Mutations in a nanobody directed at a MerR family regulator

The nanobody covered a surface formed by helices and an adjoining loop of its target, a MerR family transcriptional regulator from unclassified Chloroflexota, possibly represented here by a single domain. All structures, and every gain, loss or lack of change described below, were computed rather than measured.

Target sequence: MSHQGADHAEQPFRGDRRLAKGVTRRAPTDTSLSLDKPIYTISVASEILQTHPRTLMMYEHLALVVPKRTSTNRRRFSQRDIRKLQAIQTLTRQHGVNLNGARYVLRLLRMLADNGVQPPAELRELDVKELDV

Starting nanobody sequence: QVQLQESGGGLVQAGGSLRLSCKASGIIFSEYIMTWYRQAPGKERELVALITTSGITQTVDSVKGRFTISRDNVQNTVYLEMNNLKPEDTAVYYCNAQSPSSIRGYWGQGTQVTVSS

Folding the sequences together gives this model.
């Protein structure tokens, strides 16, 4: 019954150690990064999403995703950004929803989740709880 | 049980080299993005280098040209080759495994790198 080895799934530090997770004292910290931490360059994000960088730039232009920018104006995508784009791809590629429609479908799914209502069976694979819709 | 075990840290003089390794068990290694982070005392943990499942890499500018990340999917191991080390590279280095298809990620316990003048 494990899926934690992280410090993890996310975990910590400078102190004594032991093998099992959870334990001694601490020094954590931390363990997980925020879903909003800007991490991925456009080329890495394009690989994750199996799409071309120009497509990601188009999504940004349409405000479907707003990645952070470095001081040298380079895009960095967060995990939350990636997951939103994956959800959009599911709607467009598998369900035939156009981009503007995908925006509304995600908002409605989030409203259902916020009210404890199960989505239609065809859309249950989309996990919208952590998305910025 | 997922485990990430870093090794290869130590004390080295400026200009020297080290090679860090992180061996993974309990995951399908080839499906994970592998990242090295580091954290110096009093500072936030920062990305150093990342390698995707297909081998695309990303490195932070301060180590570009000096550090190289690579992976061996047969040995379930990611490496960080660190050359021309500087005192500002002193930190605990952490291995991270992140699945692109889920939010689940895993961290190692870290290995200390200390670069003396």
């Amino acid at each position: 019954m494990s899926h934690q080895g992280a410090d993890h799934a996310e975990q910590p530090f400078r102190g004594d150690r032991r093998l099992a997770k959870g334990v001694t004292r601490r020094a954590p910290t931390d363990t997980s990064l925020s879903l909003d931490k800007p991490i991925y360059t456009i080329s890495v994000a394009s690989e994750i999403l199996q799409t071309h960088p120009r497509t990601l730039m188009m999504y940004e232009h349409l405000a479907l995703v707003v990645p952070k920018r470095t001081s040298t104006n380079r895009r960095r995508f967060s995990q939350r950004d990636i997951r939103k784009l994956q959800a959009i791809q599911t709607l467009t590629r598998q369900h035939g929803v156009n981009l503007n429609g995908a925006r509304y479908v995600l908002r409605l799914l989030r409203m259902l989740a916020d009210n404890g209502v199960q989505p239609p069976a065809e859309l249950r694979e989309l996990d919208v709880k952590e998305l910025d819709v | 049980q997922v485990q990430l075990q870093e090794s290869g840290g130590g004390l080295v003089q400026a200009g020297g080299s080290l090679r860090l390794s992180c061996k993974a068990s309990g995951i399908i290694f080839s499906e994970y993005i592998m990242t090295w982070y580091r954290q110096a005392p009093g500072k936030e943990r920062e990305l150093v280098a990342l390698i995707t499942t297909s081998g695309i890499t990303q490195t932070v500018d301060s180590v570009k040209g000096r550090f190289t990340i690579s992976r061996d999917n047969v040995q379930n191991t990611v490496y960080l080759e660190m050359n021309n080390l500087k005192p500002e590279d002193t930190a605990v280095y952490y291995c991270n495994a992140q699945s692109p298809s889920s939010i689940r990620g895993y961290w190692g316990q870290g290995t200390q790198v200390t670069v003396s003048s």

Residues are numbered sequentially along each chain, not by an antibody convention. At the outset, the binder's CDR2 lay against target Ile39 to Glu47, CDR1 met target Ile48, and CDR3 reached target Gln79, Arg83 and Gln86. Each candidate was made from, and compared with, the running best, initially the starting design.

The first candidate, L50I in CDR2, left predicted affinity about the same. Binder Leu50 had rested against target Tyr40 and Val44, whereas isoleucine, in a shifted pose, kept only Tyr40. The similarly sized hydrophobic side chain seemed tolerable, but it was not retained.

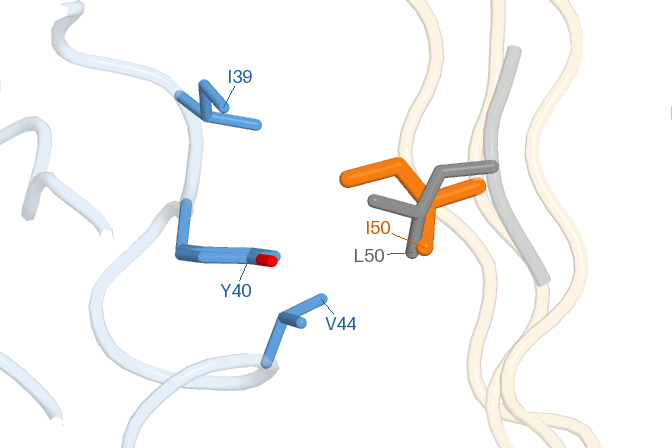
L50I beside target Ile39, Tyr40 and Val44, with the old side chain gray, the new one orange and target residues blue. In every panel, a dashed line is a polar contact in that particular model; the discussion ignores those that don't recur across predictions.

With S102V in CDR3, the modelled interaction was essentially unchanged. Neither side chain held a steady contact with the target. As the pose moved, binder Ile33, Gln98 and Pro100 gained contacts, while binder Ser54 lost its backbone hydrogen bond to target Glu47. These changes may have offset one another, and serine stayed.

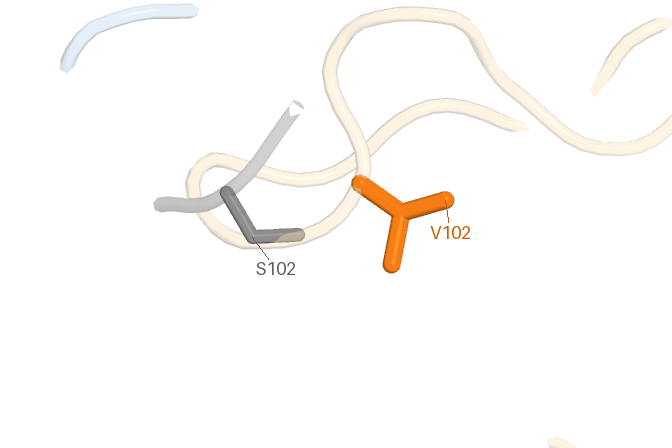
S102V, with the old binder laid onto the new pose and no target residue near enough to draw.

Q58H in CDR2 caused a large decrease in predicted affinity. Binder Gln58 had hydrogen-bonded to the backbone of target Ile39 and Thr41 and to the Thr41 side chain, while lying against Thr41 and Val44. The histidine candidate could not be placed reliably, so its contacts are unknown. A rigid ring probably could not reproduce the reach and bonding geometry of the glutamine amide.

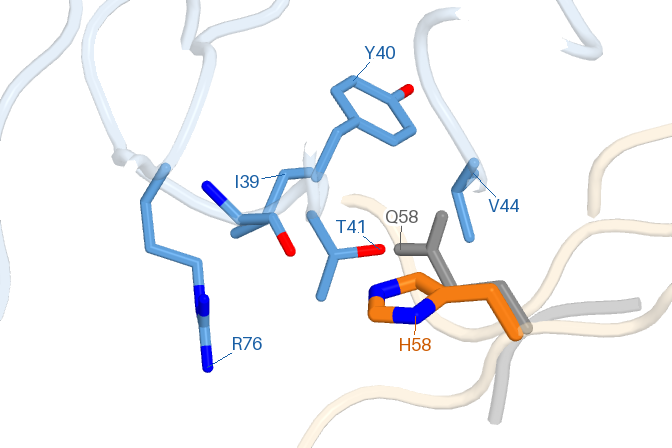
Q58H with target Ile39, Tyr40, Thr41, Val44 and Arg76.

S99I in CDR3 made little difference to predicted affinity and was set aside. Like serine, isoleucine found no lasting partner on the target, so its extra hydrophobic surface apparently went unused. The neighbouring binder Pro100 traded a backbone hydrogen bond to target Gln86 for contact with target Ile48.

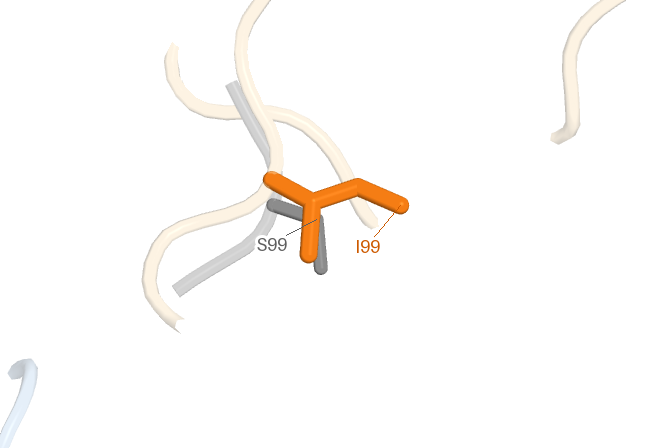
S99I, with no target residue close enough to be shown.

The modelled interaction also held level with S102N, which was not kept. Where serine had made no steady contact, asparagine only grazed target Ala9. Gains elsewhere, including hydrogen bonds to target Ser32 and Tyr40, were accompanied by lost contacts with target Leu33 and Val44 and a lost hydrogen bond to target Glu47.

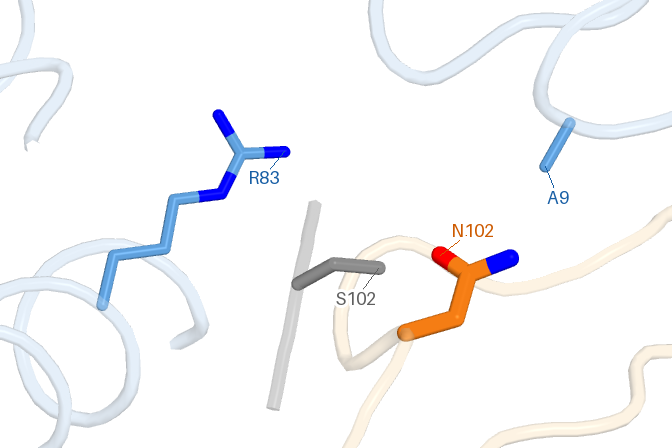
S102N near target Ala9 and Arg83.

Combining I56R and Q58E in CDR2 with I103L in CDR3 made the modelled interaction much weaker. Binder Ile56 had lightly brushed target Ser43, Val44 and Glu47, and binder Ile103 had leaned on target Arg83. No dependable placement emerged, and no single mutation can be blamed. One plausible contributor was that glutamate lacks the amide group with which binder Gln58 could donate a hydrogen bond to the target backbone.

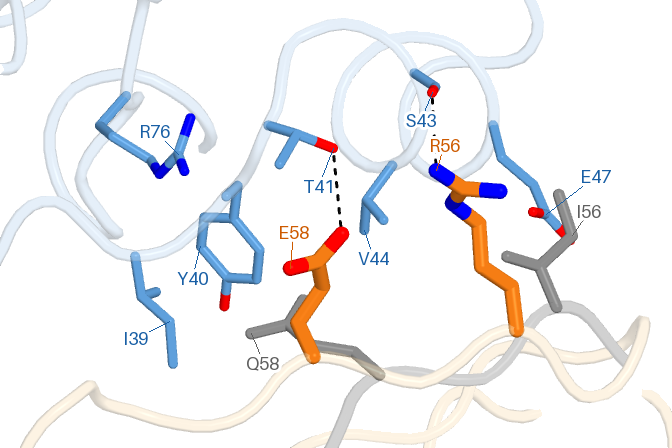
Q58E and I56R with target Ile39, Tyr40, Thr41, Ser43, Val44, Glu47 and Arg76.

T53P in CDR2 increased predicted affinity, and this candidate became the running best. Proline, like threonine, made only marginal contact with target Glu47, although the adjusted pose brought binder Pro100 against target Ile48. The local contacts did not explain the gain. Proline restricts the backbone and may have steadied the loop between binder Thr52 and Ser54, both hydrogen-bonding partners of Glu47.

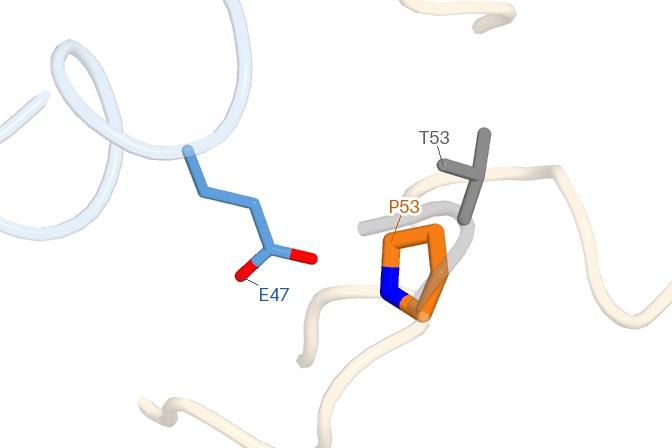
T53P next to target Glu47.

Predicted affinity fell sharply when I56W and Q58V in CDR2 were joined by Y106L in CDR3. The model gave no trustworthy arrangement of the complex. Binder Tyr106 had lacked steady contacts, but valine could not supply the side-chain hydrogen bonds of binder Gln58, and tryptophan added considerable bulk beside target Ser43, Val44 and Glu47. Their separate effects remained unresolved.

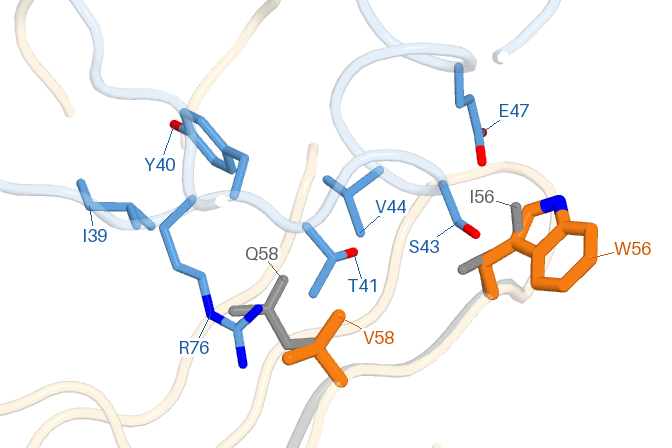
Q58V and I56W laid onto the earlier pose, with target Ile39, Tyr40, Thr41, Ser43, Val44, Glu47 and Arg76.

L50F weakened the modelled interaction greatly. Leucine had fitted against target Tyr40 and Val44, but with phenylalanine the binder's position became uncertain. Since isoleucine had been tolerated, the likely difficulty was an aromatic ring too large for a space suited to an aliphatic side chain.

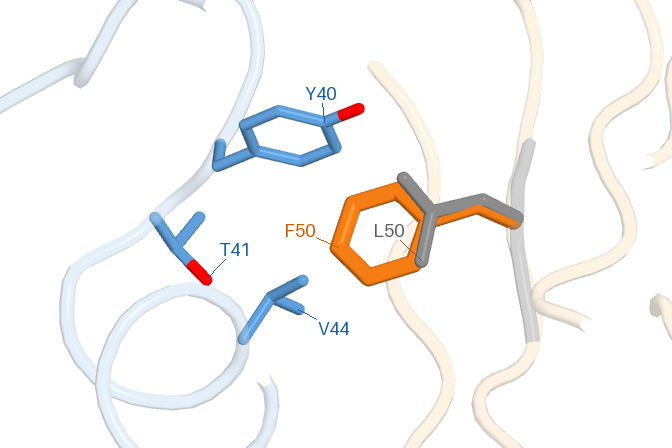
L50F laid onto the earlier pose, with target Tyr40, Thr41 and Val44.

After I56V, predicted affinity decreased. Valine skimmed the same target residues as isoleucine, Ser43, Val44 and Glu47, in a shifted pose. The contacts offered no clear explanation, though the shorter side chain may have covered this part of the helix less well.

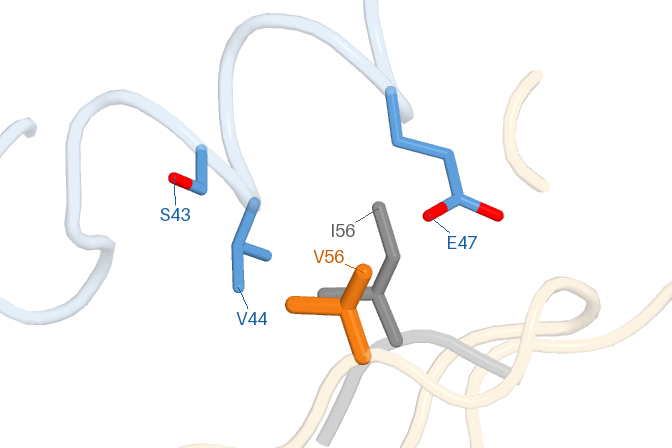
I56V beside target Ser43, Val44 and Glu47.

S54K in CDR2 had no appreciable effect on the modelled interaction. The backbone hydrogen bond to target Glu47 survived, while the serine side-chain bond gave way to lysine lying along the glutamate. No salt bridge appeared despite the opposite charges, and the mutation was not carried forward.

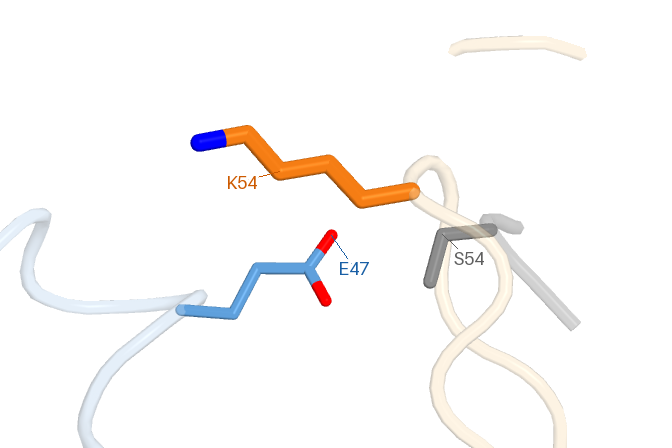
S54K with target Glu47.

I56F produced a much weaker modelled interaction. Phenylalanine pressed more fully against target Ser43 and Val44 than isoleucine had, but the pose shifted. Binder Thr52 lost target Val44, binder Ser54 lost its backbone bond to target Glu47, and binder Pro100 left target Ile48. The ring seemed to win its contacts at the expense of the surrounding fit.

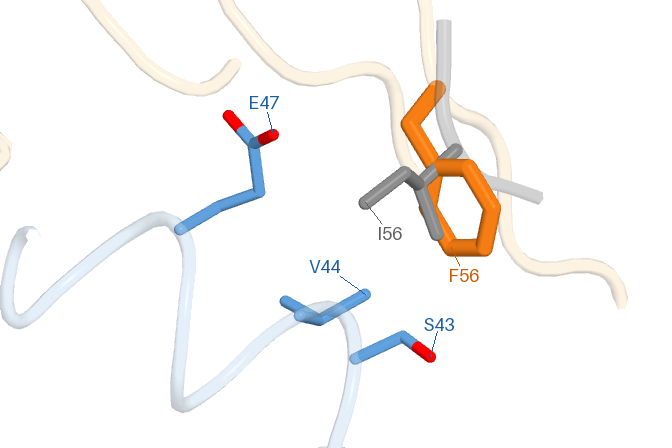
I56F beside target Ser43, Val44 and Glu47.

Q58N lowered predicted affinity steeply. Asparagine still touched target Thr41 and bonded to the backbone of target Ile39, but the bond to the Thr41 backbone disappeared. A new contact between binder Leu47 and target Ile39 did not make up the difference. Shorter by one methylene, the side chain apparently could not bridge both backbone sites.

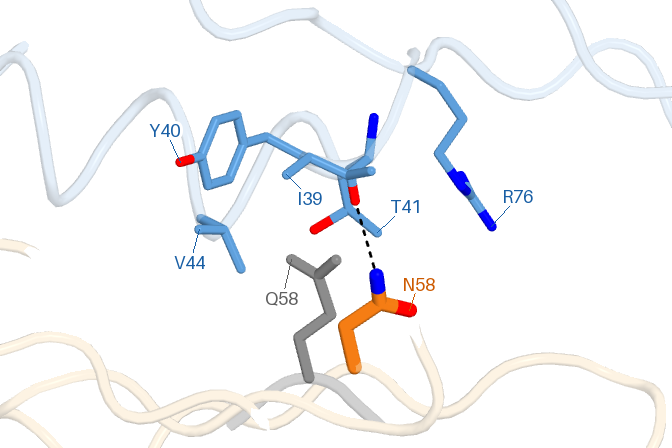
Q58N with target Ile39, Tyr40, Thr41, Val44 and Arg76.

With Q98M in CDR3, the modelled interaction became stronger, giving a new running best that also carried T53P. Glutamine had hydrogen-bonded to target Gln79, whereas methionine settled against target Tyr40 and Ile48, a hydrophobic patch that probably suited its flexible, nonpolar side chain. Binder Ile103 now bonded to Gln79 through its backbone and met target Ile82, and binder Arg104 reached target Leu35.

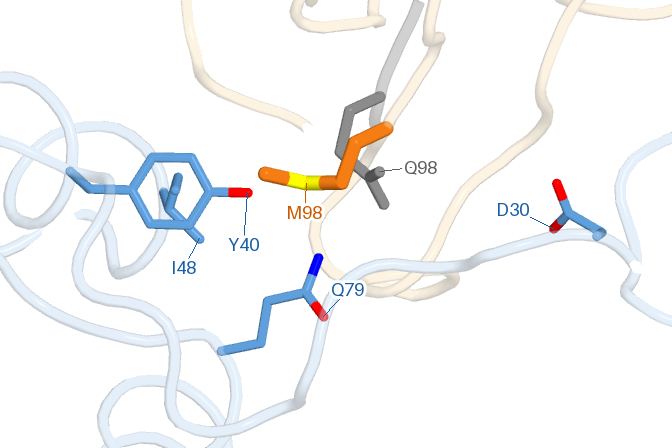
Q98M with target Asp30, Tyr40, Ile48 and Gln79.

Together, I33L in CDR1 and P100T and I103L in CDR3 increased predicted affinity, and all were retained. Binder Leu33 added target Tyr40 to the Ile48 contact made by isoleucine, while binder Met98 lost Tyr40. Binder Thr100 lay against Ile48, and the backbone bond to target Gln86 passed from Pro100 to binder Ser101. Binder Leu103 kept its predecessor's contacts with target Gln79 and Ile82 and extended to Arg83 and Gln86. Binder Arg104 left target Leu35, but also moved away from the like-charged target Arg83. Broader packing and reduced repulsion may both have helped, though no mutation was isolated.

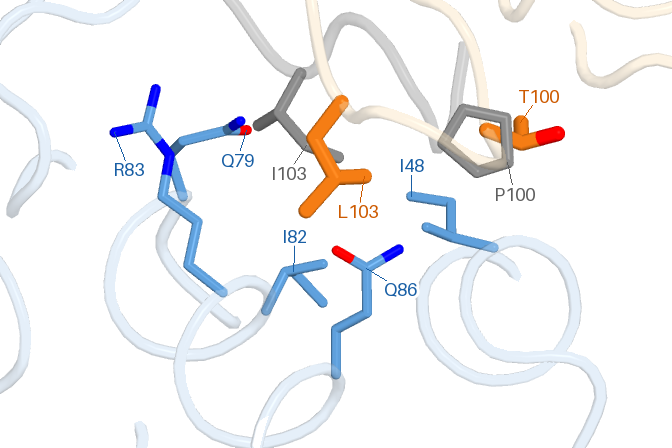
I103L and P100T with target Ile48, Gln79, Ile82, Arg83 and Gln86.

This last candidate was the best overall, carrying I33L, T53P, Q98M, P100T and I103L. Its predicted affinity was far above that of the starting design, and its interface was modelled with confidence.

Final nanobody sequence: QVQLQESGGGLVQAGGSLRLSCKASGIIFSEYLMTWYRQAPGKERELVALITPSGITQTVDSVKGRFTISRDNVQNTVYLEMNNLKPEDTAVYYCNAMSTSSLRGYWGQGTQVTVSS

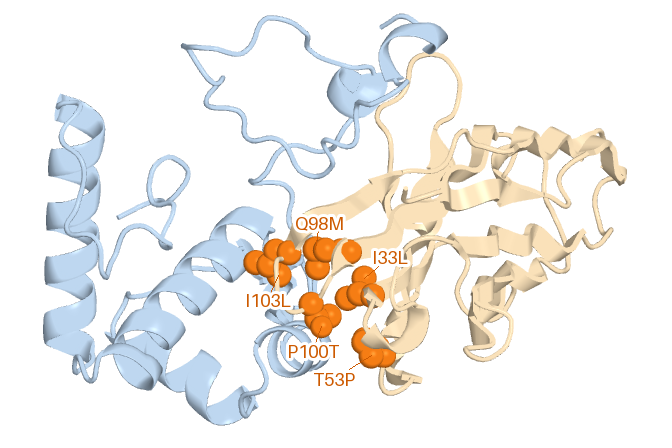
The final complex, with the target pale blue, the binder pale orange and side chains that differ from the start as orange spheres.

Overall, the predictions favored a closely fitted CDR2: glutamine at binder position 58 to bridge the backbone of target Ile39 and Thr41, a medium-sized aliphatic residue at 50 against target Tyr40 and Val44, isoleucine at 56, and proline at 53 between the partners of target Glu47. They also favored nonpolar coverage of target Tyr40 and Ile48, with methionine at binder position 98. Leucines at binder positions 33 and 103, the latter along the target helix from Gln79 to Gln86, were supported only in combination with threonine at 100. In the final model, the framework added a salt bridge from binder Asp61 to target Arg74. The substitutions tried at binder positions 54, 99 and 102 offered no predicted benefit, and the changes to avoid were aromatic bulk at 50 or 56, shortening at 56, and replacement of Gln58.